Substitutions in an antibody Fv directed at ribosomal protein bS6

The site on small ribosomal subunit protein bS6, from the Patescibacteria group, posed a mixed chemical problem. Its strands offered hydrophobic side chains among lysines, arginine and glutamates, so a binder had to cover a greasy surface without stranding the charges around it.

Target: MSIYEFALVLREEAGKSEAELKKIAAEIVSKVKGKITSINSLGLKQLSYPVKKALKGWVLFMEIEAEGSEMKSLDRNLKINDQVLRNLIIKKE

Starting Fv: VH: QVQLVQSGAEVKKPGASVKVSCKASGYTNVIYVDHWVRQAPGQGLEYMGWIVYEIGRTNYAQKFQGRVTMTRDTSISTVYMEVRRLRSDDTAVYYCATMGQGQNVWGQGTLVTVSS VL: DIVMTQSPSSLSASVGDRVTITCRASQNNDDDLHWYQHEPGKAPKLLIYAADNLYGGVTSRFSGSGSGTDFTLTISTLQPEDFATYYCLQDEFLLQTFGGGTKVDIK

Co-folded model of the target and the binder:
Amino acid sequence: MSIYEFALVLREEAGKSEAELKKIAAEIVSKVKGKITSINSLGLKQLSYPVKKALKGWVLFMEIEAEGSEMKSLDRNLKINDQVLRNLIIKKE
Amino acid sequence: QVQLVQSGAEVKKPGASVKVSCKASGYTNVIYVDHWVRQAPGQGLEYMGWIVYEIGRTNYAQKFQGRVTMTRDTSISTVYMEVRRLRSDDTAVYYCATMGQGQNVWGQGTLVTVSS
Amino acid sequence: DIVMTQSPSSLSASVGDRVTITCRASQNNDDDLHWYQHEPGKAPKLLIYAADNLYGGVTSRFSGSGSGTDFTLTISTLQPEDFATYYCLQDEFLLQTFGGGTKVDIK
């Protein structure tokens, strides 16, 4: 088990509220048997350039505990998810 | 495509601080990670740490923990790297970069000279 | 923490030689290893990313191989412009570690 920082940018259409977007993030993390230790929404942000033709996105930032092998699978799966504009996974020391 | 432009060379005395800026021009990703690397004369590349531009989260290599602070100003697309309590062995060229995973955008480097 | 062991630390070779440089990671790194060329006074230059992918615009004389813990950079036919120091960089979810470098001198 290691600690990761995990950022998601979701399509505006992925949810209607920060609470709904946090549930989506929780579902994503649960699929890799991870545990969310903190989660913050930065809200719906105007993007500095279009991403997959989207001009806005919900920005979520989390700290999670997970196995490293599961996190590589997560990273791969998120890159092909149509609701996910960007993701970032950062391993803490 | 992004370009990274760093502030100019600096000369400092031991014990002082230096703050190097790195301005991104062009489009950056919504989640932009700015890395800092230095090279002292006659030494290899030394990784210092990173900052996630959008949220201000940082991670510092153990050698620099407690002496380095990275911050950003989102209004001007700029990150800052500050080294405090400078020593003569902090003399180096300091680079900001987006790197790894097929990314290769580097600032031009900033020479910081620490001499009495 | 991952330790990167790069070898050799230096070598001398002639134009036309095949040069091989290795990095060994202390832990399984899958293919999250990148190769850089560095000339004094210039920013580092990416050659190979994700173990074996040639970065755009880089000459095909450079190639990378390996996975897990053992990685190799190969210069098939050394040219005068290849005189430089080469670094591997391990990147596991932005946990970055450079190897010690390999200085390539032309005989």

All structures and outcomes here were computed, and remain plausible predictions untested by experiment. Numbering is sequential along each chain; antibody residues carry VH or VL, and all others are the target's. Each trial was built on and compared with the reference, the best design up to then.

1. The predicted outcome of VH Y27A and VH R57I for target engagement was a loss. VH Y27 had only grazed S48, and VH R57 had brushed E5 and F61. The variant had no reliable pose, and such light contacts did not explain why.

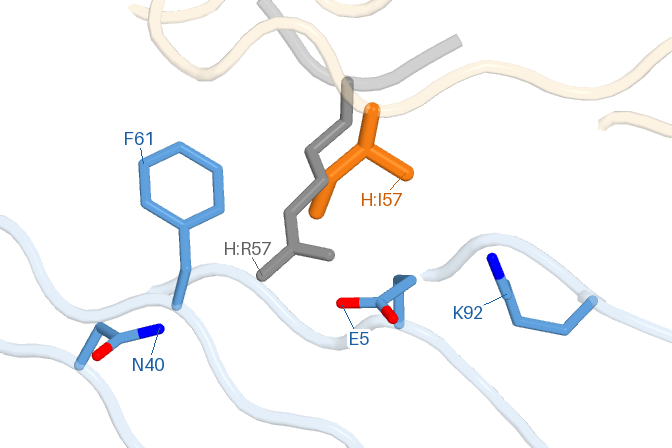
VH R57I is shown near E5, F61 and K92, with the old side chain gray, the new one orange and target residues blue. In every panel, a dashed line is a polar contact in that particular model; the text follows the consensus of the predictions, so the two can differ.

2. Checked in silico, VL F93Y with VL L95I looked like a downgrade. VL F93 had nestled among Y4, M71, K72, D75, I89, I90 and K91, making a backbone hydrogen bond with K91, which VL L95 also touched. No dependable pose emerged. Tyrosine's hydroxyl may have been hard to accommodate in that largely nonpolar niche.

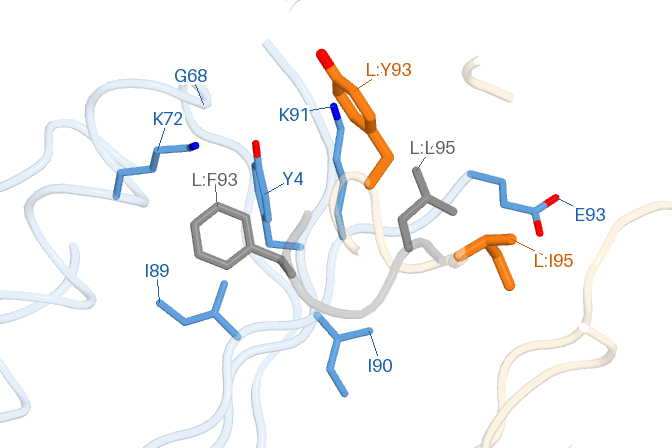
VL F93Y and VL L95I are overlaid on the earlier pose near Y4, I90 and K91.

3. Introducing VH Y27S and VH I55R impaired predicted binding. Serine removed a ring that had skimmed S48, while arginine replaced an isoleucine lying against F61. The model could not place the variant confidently; putting charge at a hydrophobic contact was one possible cause.

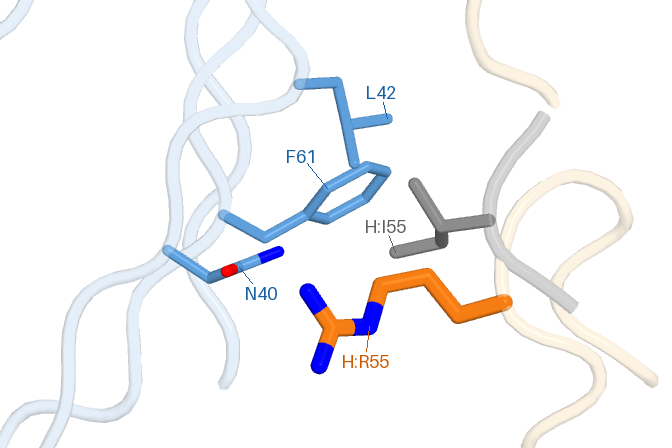
VH I55R is shown beside L42 and F61.

4. With VH T28K and VL F93L, the complex was expected to form less readily. VH T28 had hydrogen-bonded to S48 through its backbone, which lysine could in principle also do. The pose was unresolved, but leucine, though hydrophobic, probably could not replace the broad ring of VL F93.

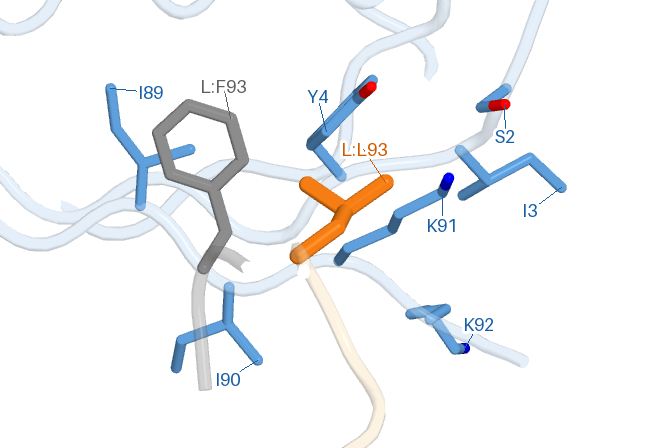
VL F93L is overlaid on the earlier pose near Y4, I89 and K91.

5. VL F93I with VL L94P likely disfavored complex formation, and gave no trustworthy pose. Isoleucine again removed the ring, while proline replaced a leucine resting on L88 and I90. Proline may also have constrained the loop beside its backbone hydrogen bond with K91.

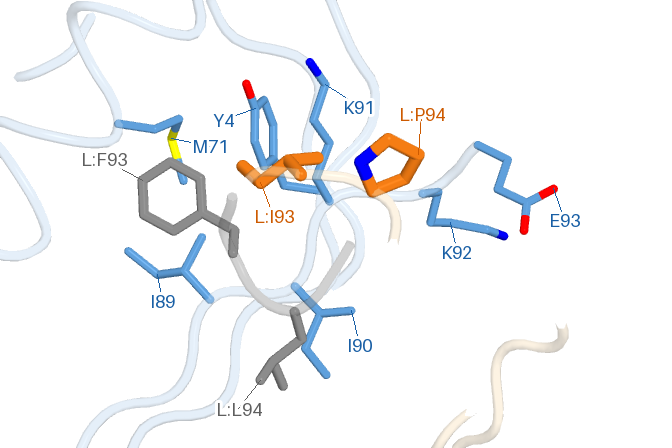
VL F93I and VL L94P are overlaid on the earlier pose near Y4, I90 and K91.

6. Consider VH V30T with VL L94T, which worsened modelled binding. VH V30 had leaned on L47 and R86, and VL L94 on L88 and I90. The variant's placement was uncertain, but both threonines brought hydroxyls to nonpolar contacts, where shedding water may have gone unrewarded.

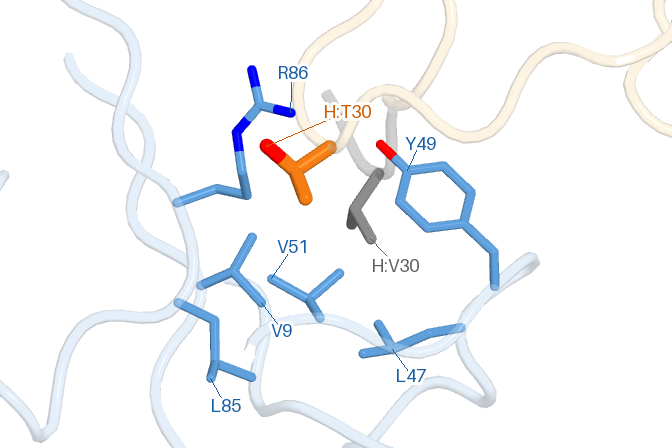
VH V30T is overlaid on the earlier pose near V9, L47 and R86.

7. For VH I31Y and VL F93G, the computed outcome was a loss, again without a credible pose. VH I31 had sat against A7, V9, N87 and L88, where tyrosine may have been too bulky. Glycine, however, removed the whole VL F93 side chain, which alone might have sufficed.

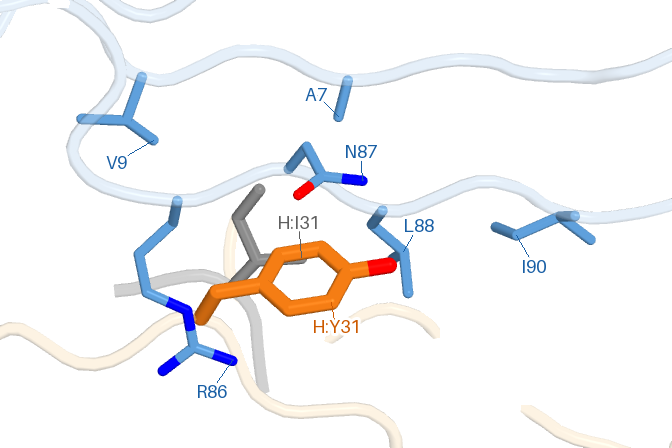
VH I31Y is overlaid on the earlier pose near A7, V9 and L88.

8. In silico, VH I31L with VH G100E looked like an upgrade. Leucine kept the packing on A7, V9 and L88, traded N87 for R86, and made a backbone hydrogen bond to R86. VH G100 had made no lasting contact, whereas glutamate formed a salt bridge with that same arginine. Engaging R86 from both residues plausibly explained the gain, though their shares could not be separated. Both entered the reference.

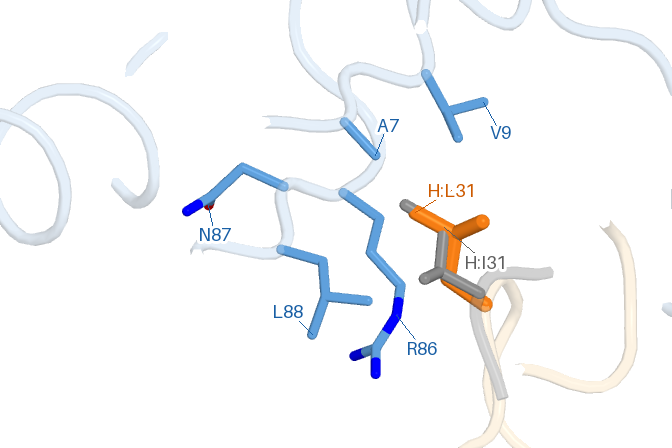
VH I31L is shown among A7, V9, R86 and L88.

9. Once introduced, VH N29W and VL D32L weakened predicted binding. VH N29 had made a backbone hydrogen bond to Y49 and lain against R86, while VL D32 had paired with K72. No firm pose was found. Tryptophan may have crowded its site, and leucine could not offset the lysine's charge.

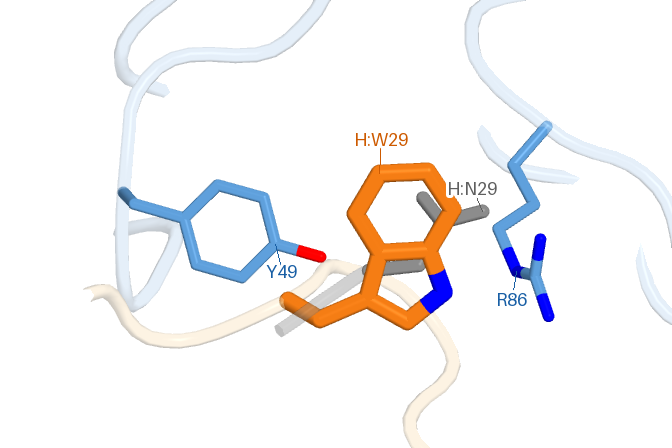
VH N29W is overlaid on the earlier pose near Y49 and R86.

10. With VH V33N and VL D31G, the complex was predicted to form far less readily. VH V33 had covered L88, while VL D31 had only just reached K72. The variant had no reliable pose. An amide against leucine, less negative charge near K72 or a loosened loop could each have contributed.

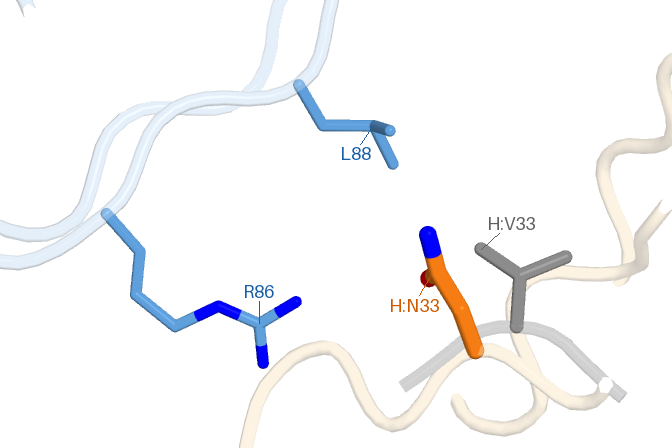
VH V33N is shown near R86 and L88.

11. VH W50V with VL L95R likely favored complex formation, by a wide margin. Valine gave up the tryptophan's packing on I90, while arginine kept the leucine's contact with E93 and added a hydrogen bond to its backbone. Elsewhere, VH N59 bonded to the K91 backbone and VL F93 picked up D75, although VH I55 lost L42 and VH R57 neared the like-charged K92. Removing the bulky indole may have let the antibody settle against this strand's main chain. Both substitutions were carried forward.

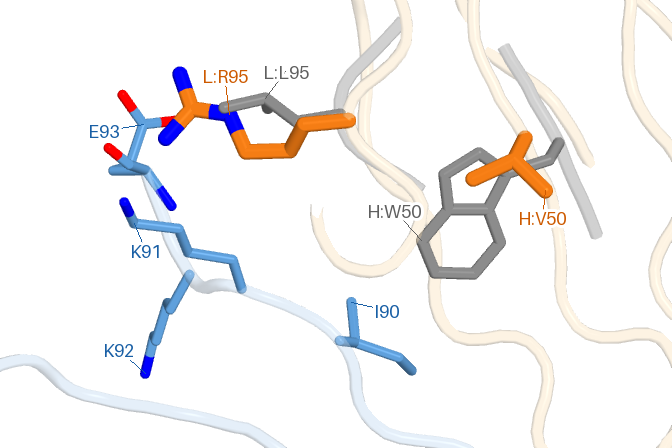
VL L95R and VH W50V are shown beside I90, K91, K92 and E93.

12. Next came VH R57P with VL D30A, which worsened expected binding. Proline still touched F61 but lacked the salt bridge that VH R57 now made with E5. Alanine lost the aspartate's packing and salt bridge with K72, and the pose changed. Losing these ion pairs apparently outweighed any relief of repulsion from K92.

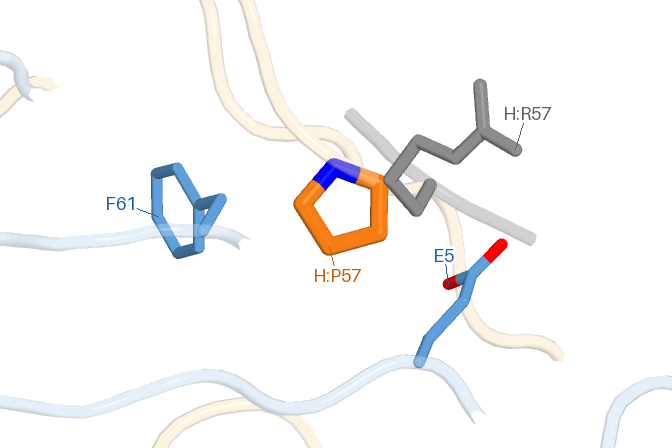
VH R57P is shown beside E5 and F61.

13. The modelled outcome of VH T28L and VL E92K was a loss. Where VH T28 had grazed S48 and Y49, leucine made a backbone hydrogen bond to S48; VH N29 also gained packing on Y49, and VH R57 no longer sat close to K92. But VL E92 had packed and paired with K91, and its replacement instead put positive charge near K72. That reversal seemed the likelier cause.

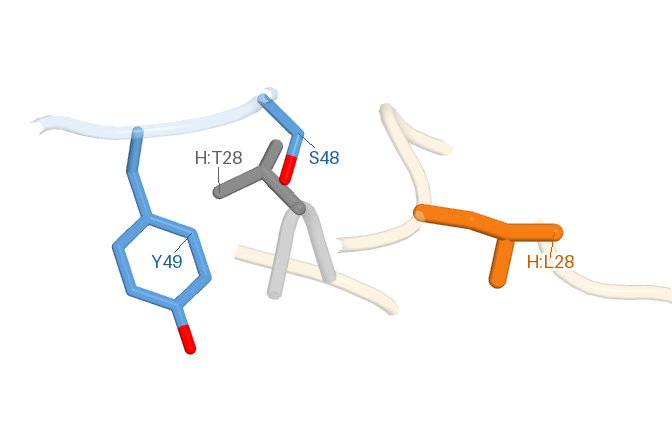
VH T28L is shown beside S48 and Y49.

14. Checked computationally, VH I55G with VH R57L looked like a downgrade, and the pose shifted. Glycine abandoned the packing on F61 and scarcely reached N40. Leucine lay against E5 and F61 but could not form arginine's salt bridge. Hydrophobic contact at VH 57 apparently did not make up for both losses.

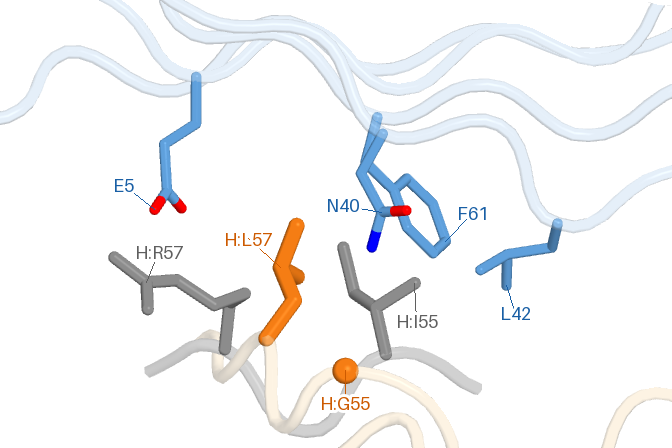
VH R57L and VH I55G are shown near E5, N40, L42 and F61.

15. Together, VH V30I and VH V52I improved predicted binding. VH I30 kept the valine's contacts with V9, L47 and R86, including the backbone hydrogen bond, and reached V59. VH I52 extended from L88 to I90. VH N29 also gained packing on Y49, and VH N59 on I90. Each added methylene probably filled spare room while preserving the branched shape, and both substitutions joined the reference.

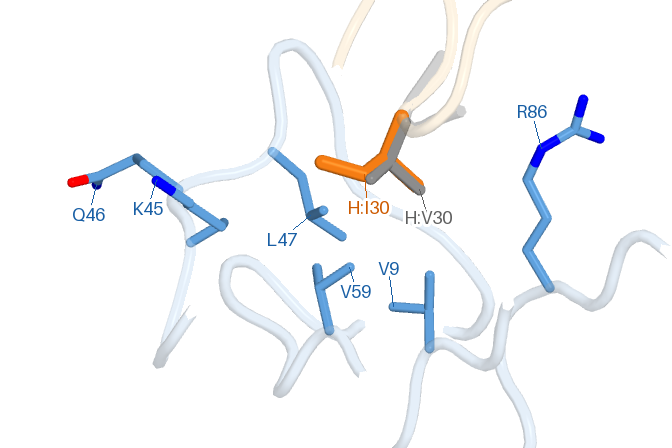
VH V30I is shown among V9, L47, V59 and R86.

16. With VH T28L and VH Y53F, the complex was expected to form about as readily, so the reference stood. Leucine again replaced glancing contacts with a backbone hydrogen bond to S48, and neither ring at VH 53 steadily touched the target. A new salt bridge from VH E54 to K45 and packing of VL L94 on L88 brought no net gain. The apparent tolerance of VH T28L further implicated VL E92K in trial 13.

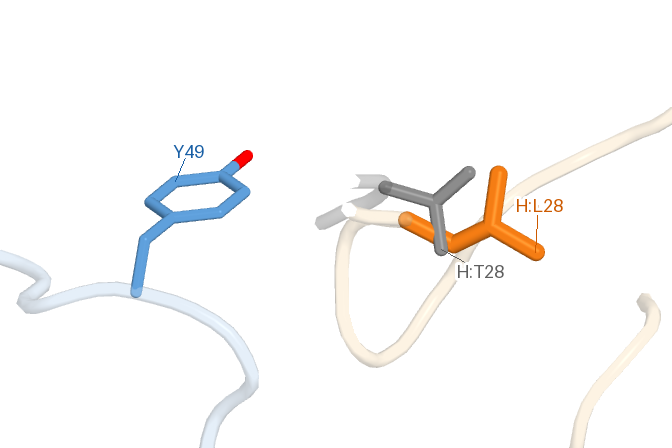
VH T28L is shown beside Y49.

17. VH I30E with VH R57S likely disfavored complex formation, and strongly. Glutamate left the isoleucine's site among V9, L47, V59 and R86 and only brushed K45 and Q46. Serine lost the arginine's hold on E5 and F61, and the antibody adopted another pose. A carboxylate was probably too costly to bury in that hydrophobic patch, even beside R86.

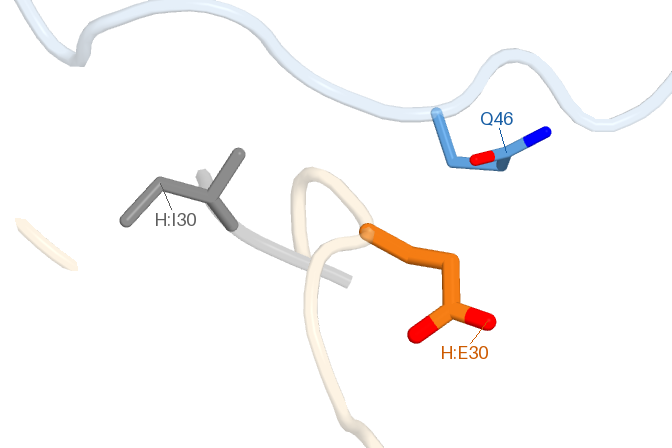
VH I30E is shown near Q46, with the old binder overlaid on the new pose.

The best design overall came from trial 15 and carried VH V30I, VH I31L, VH W50V, VH V52I, VH G100E and VL L95R. It was predicted to bind far better than the start, with a confidently modelled interface.

Final Fv: VH: QVQLVQSGAEVKKPGASVKVSCKASGYTNILYVDHWVRQAPGQGLEYMGVIIYEIGRTNYAQKFQGRVTMTRDTSISTVYMEVRRLRSDDTAVYYCATMEQGQNVWGQGTLVTVSS VL: DIVMTQSPSSLSASVGDRVTITCRASQNNDDDLHWYQHEPGKAPKLLIYAADNLYGGVTSRFSGSGSGTDFTLTISTLQPEDFATYYCLQDEFLRQTFGGGTKVDIK

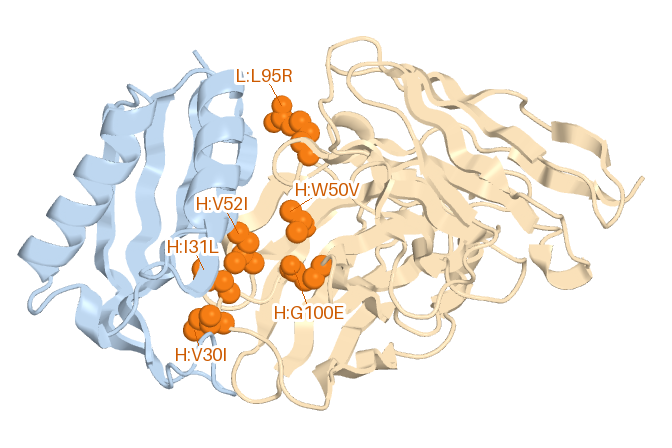
The final complex is shown with the target pale blue, the binder pale orange and side chains differing from the start as orange spheres.

Because substitutions came in pairs, preferences at single positions remained inferences. The predictions favored aliphatic side chains over the target's hydrophobic face: VH I30 on V9, L47 and V59, VH L31 on A7, V9 and L88, VH V33 and VH I52 around L88 and I90, and VH I55 on L42 and F61. They also favored phenylalanine at VL 93, among Y4, M71 and I89, since every variant replacing it fared worse.

Around that core, they favored complementary charges: VH E100 for R86, VL D32 and VL D30 near K72, VL E92 for K91 and VH R57 for E5. A small side chain at VH 50 together with arginine at VL 95 was also preferred, with VL R95 and VH N59 hydrogen-bonding to the main chain around K91 and K92 in the final model. The changes to avoid, by these predictions, were polar or charged groups at the hydrophobic contacts, large rings at VH 29 or VH 31, and removal or reversal of the established charge pairs.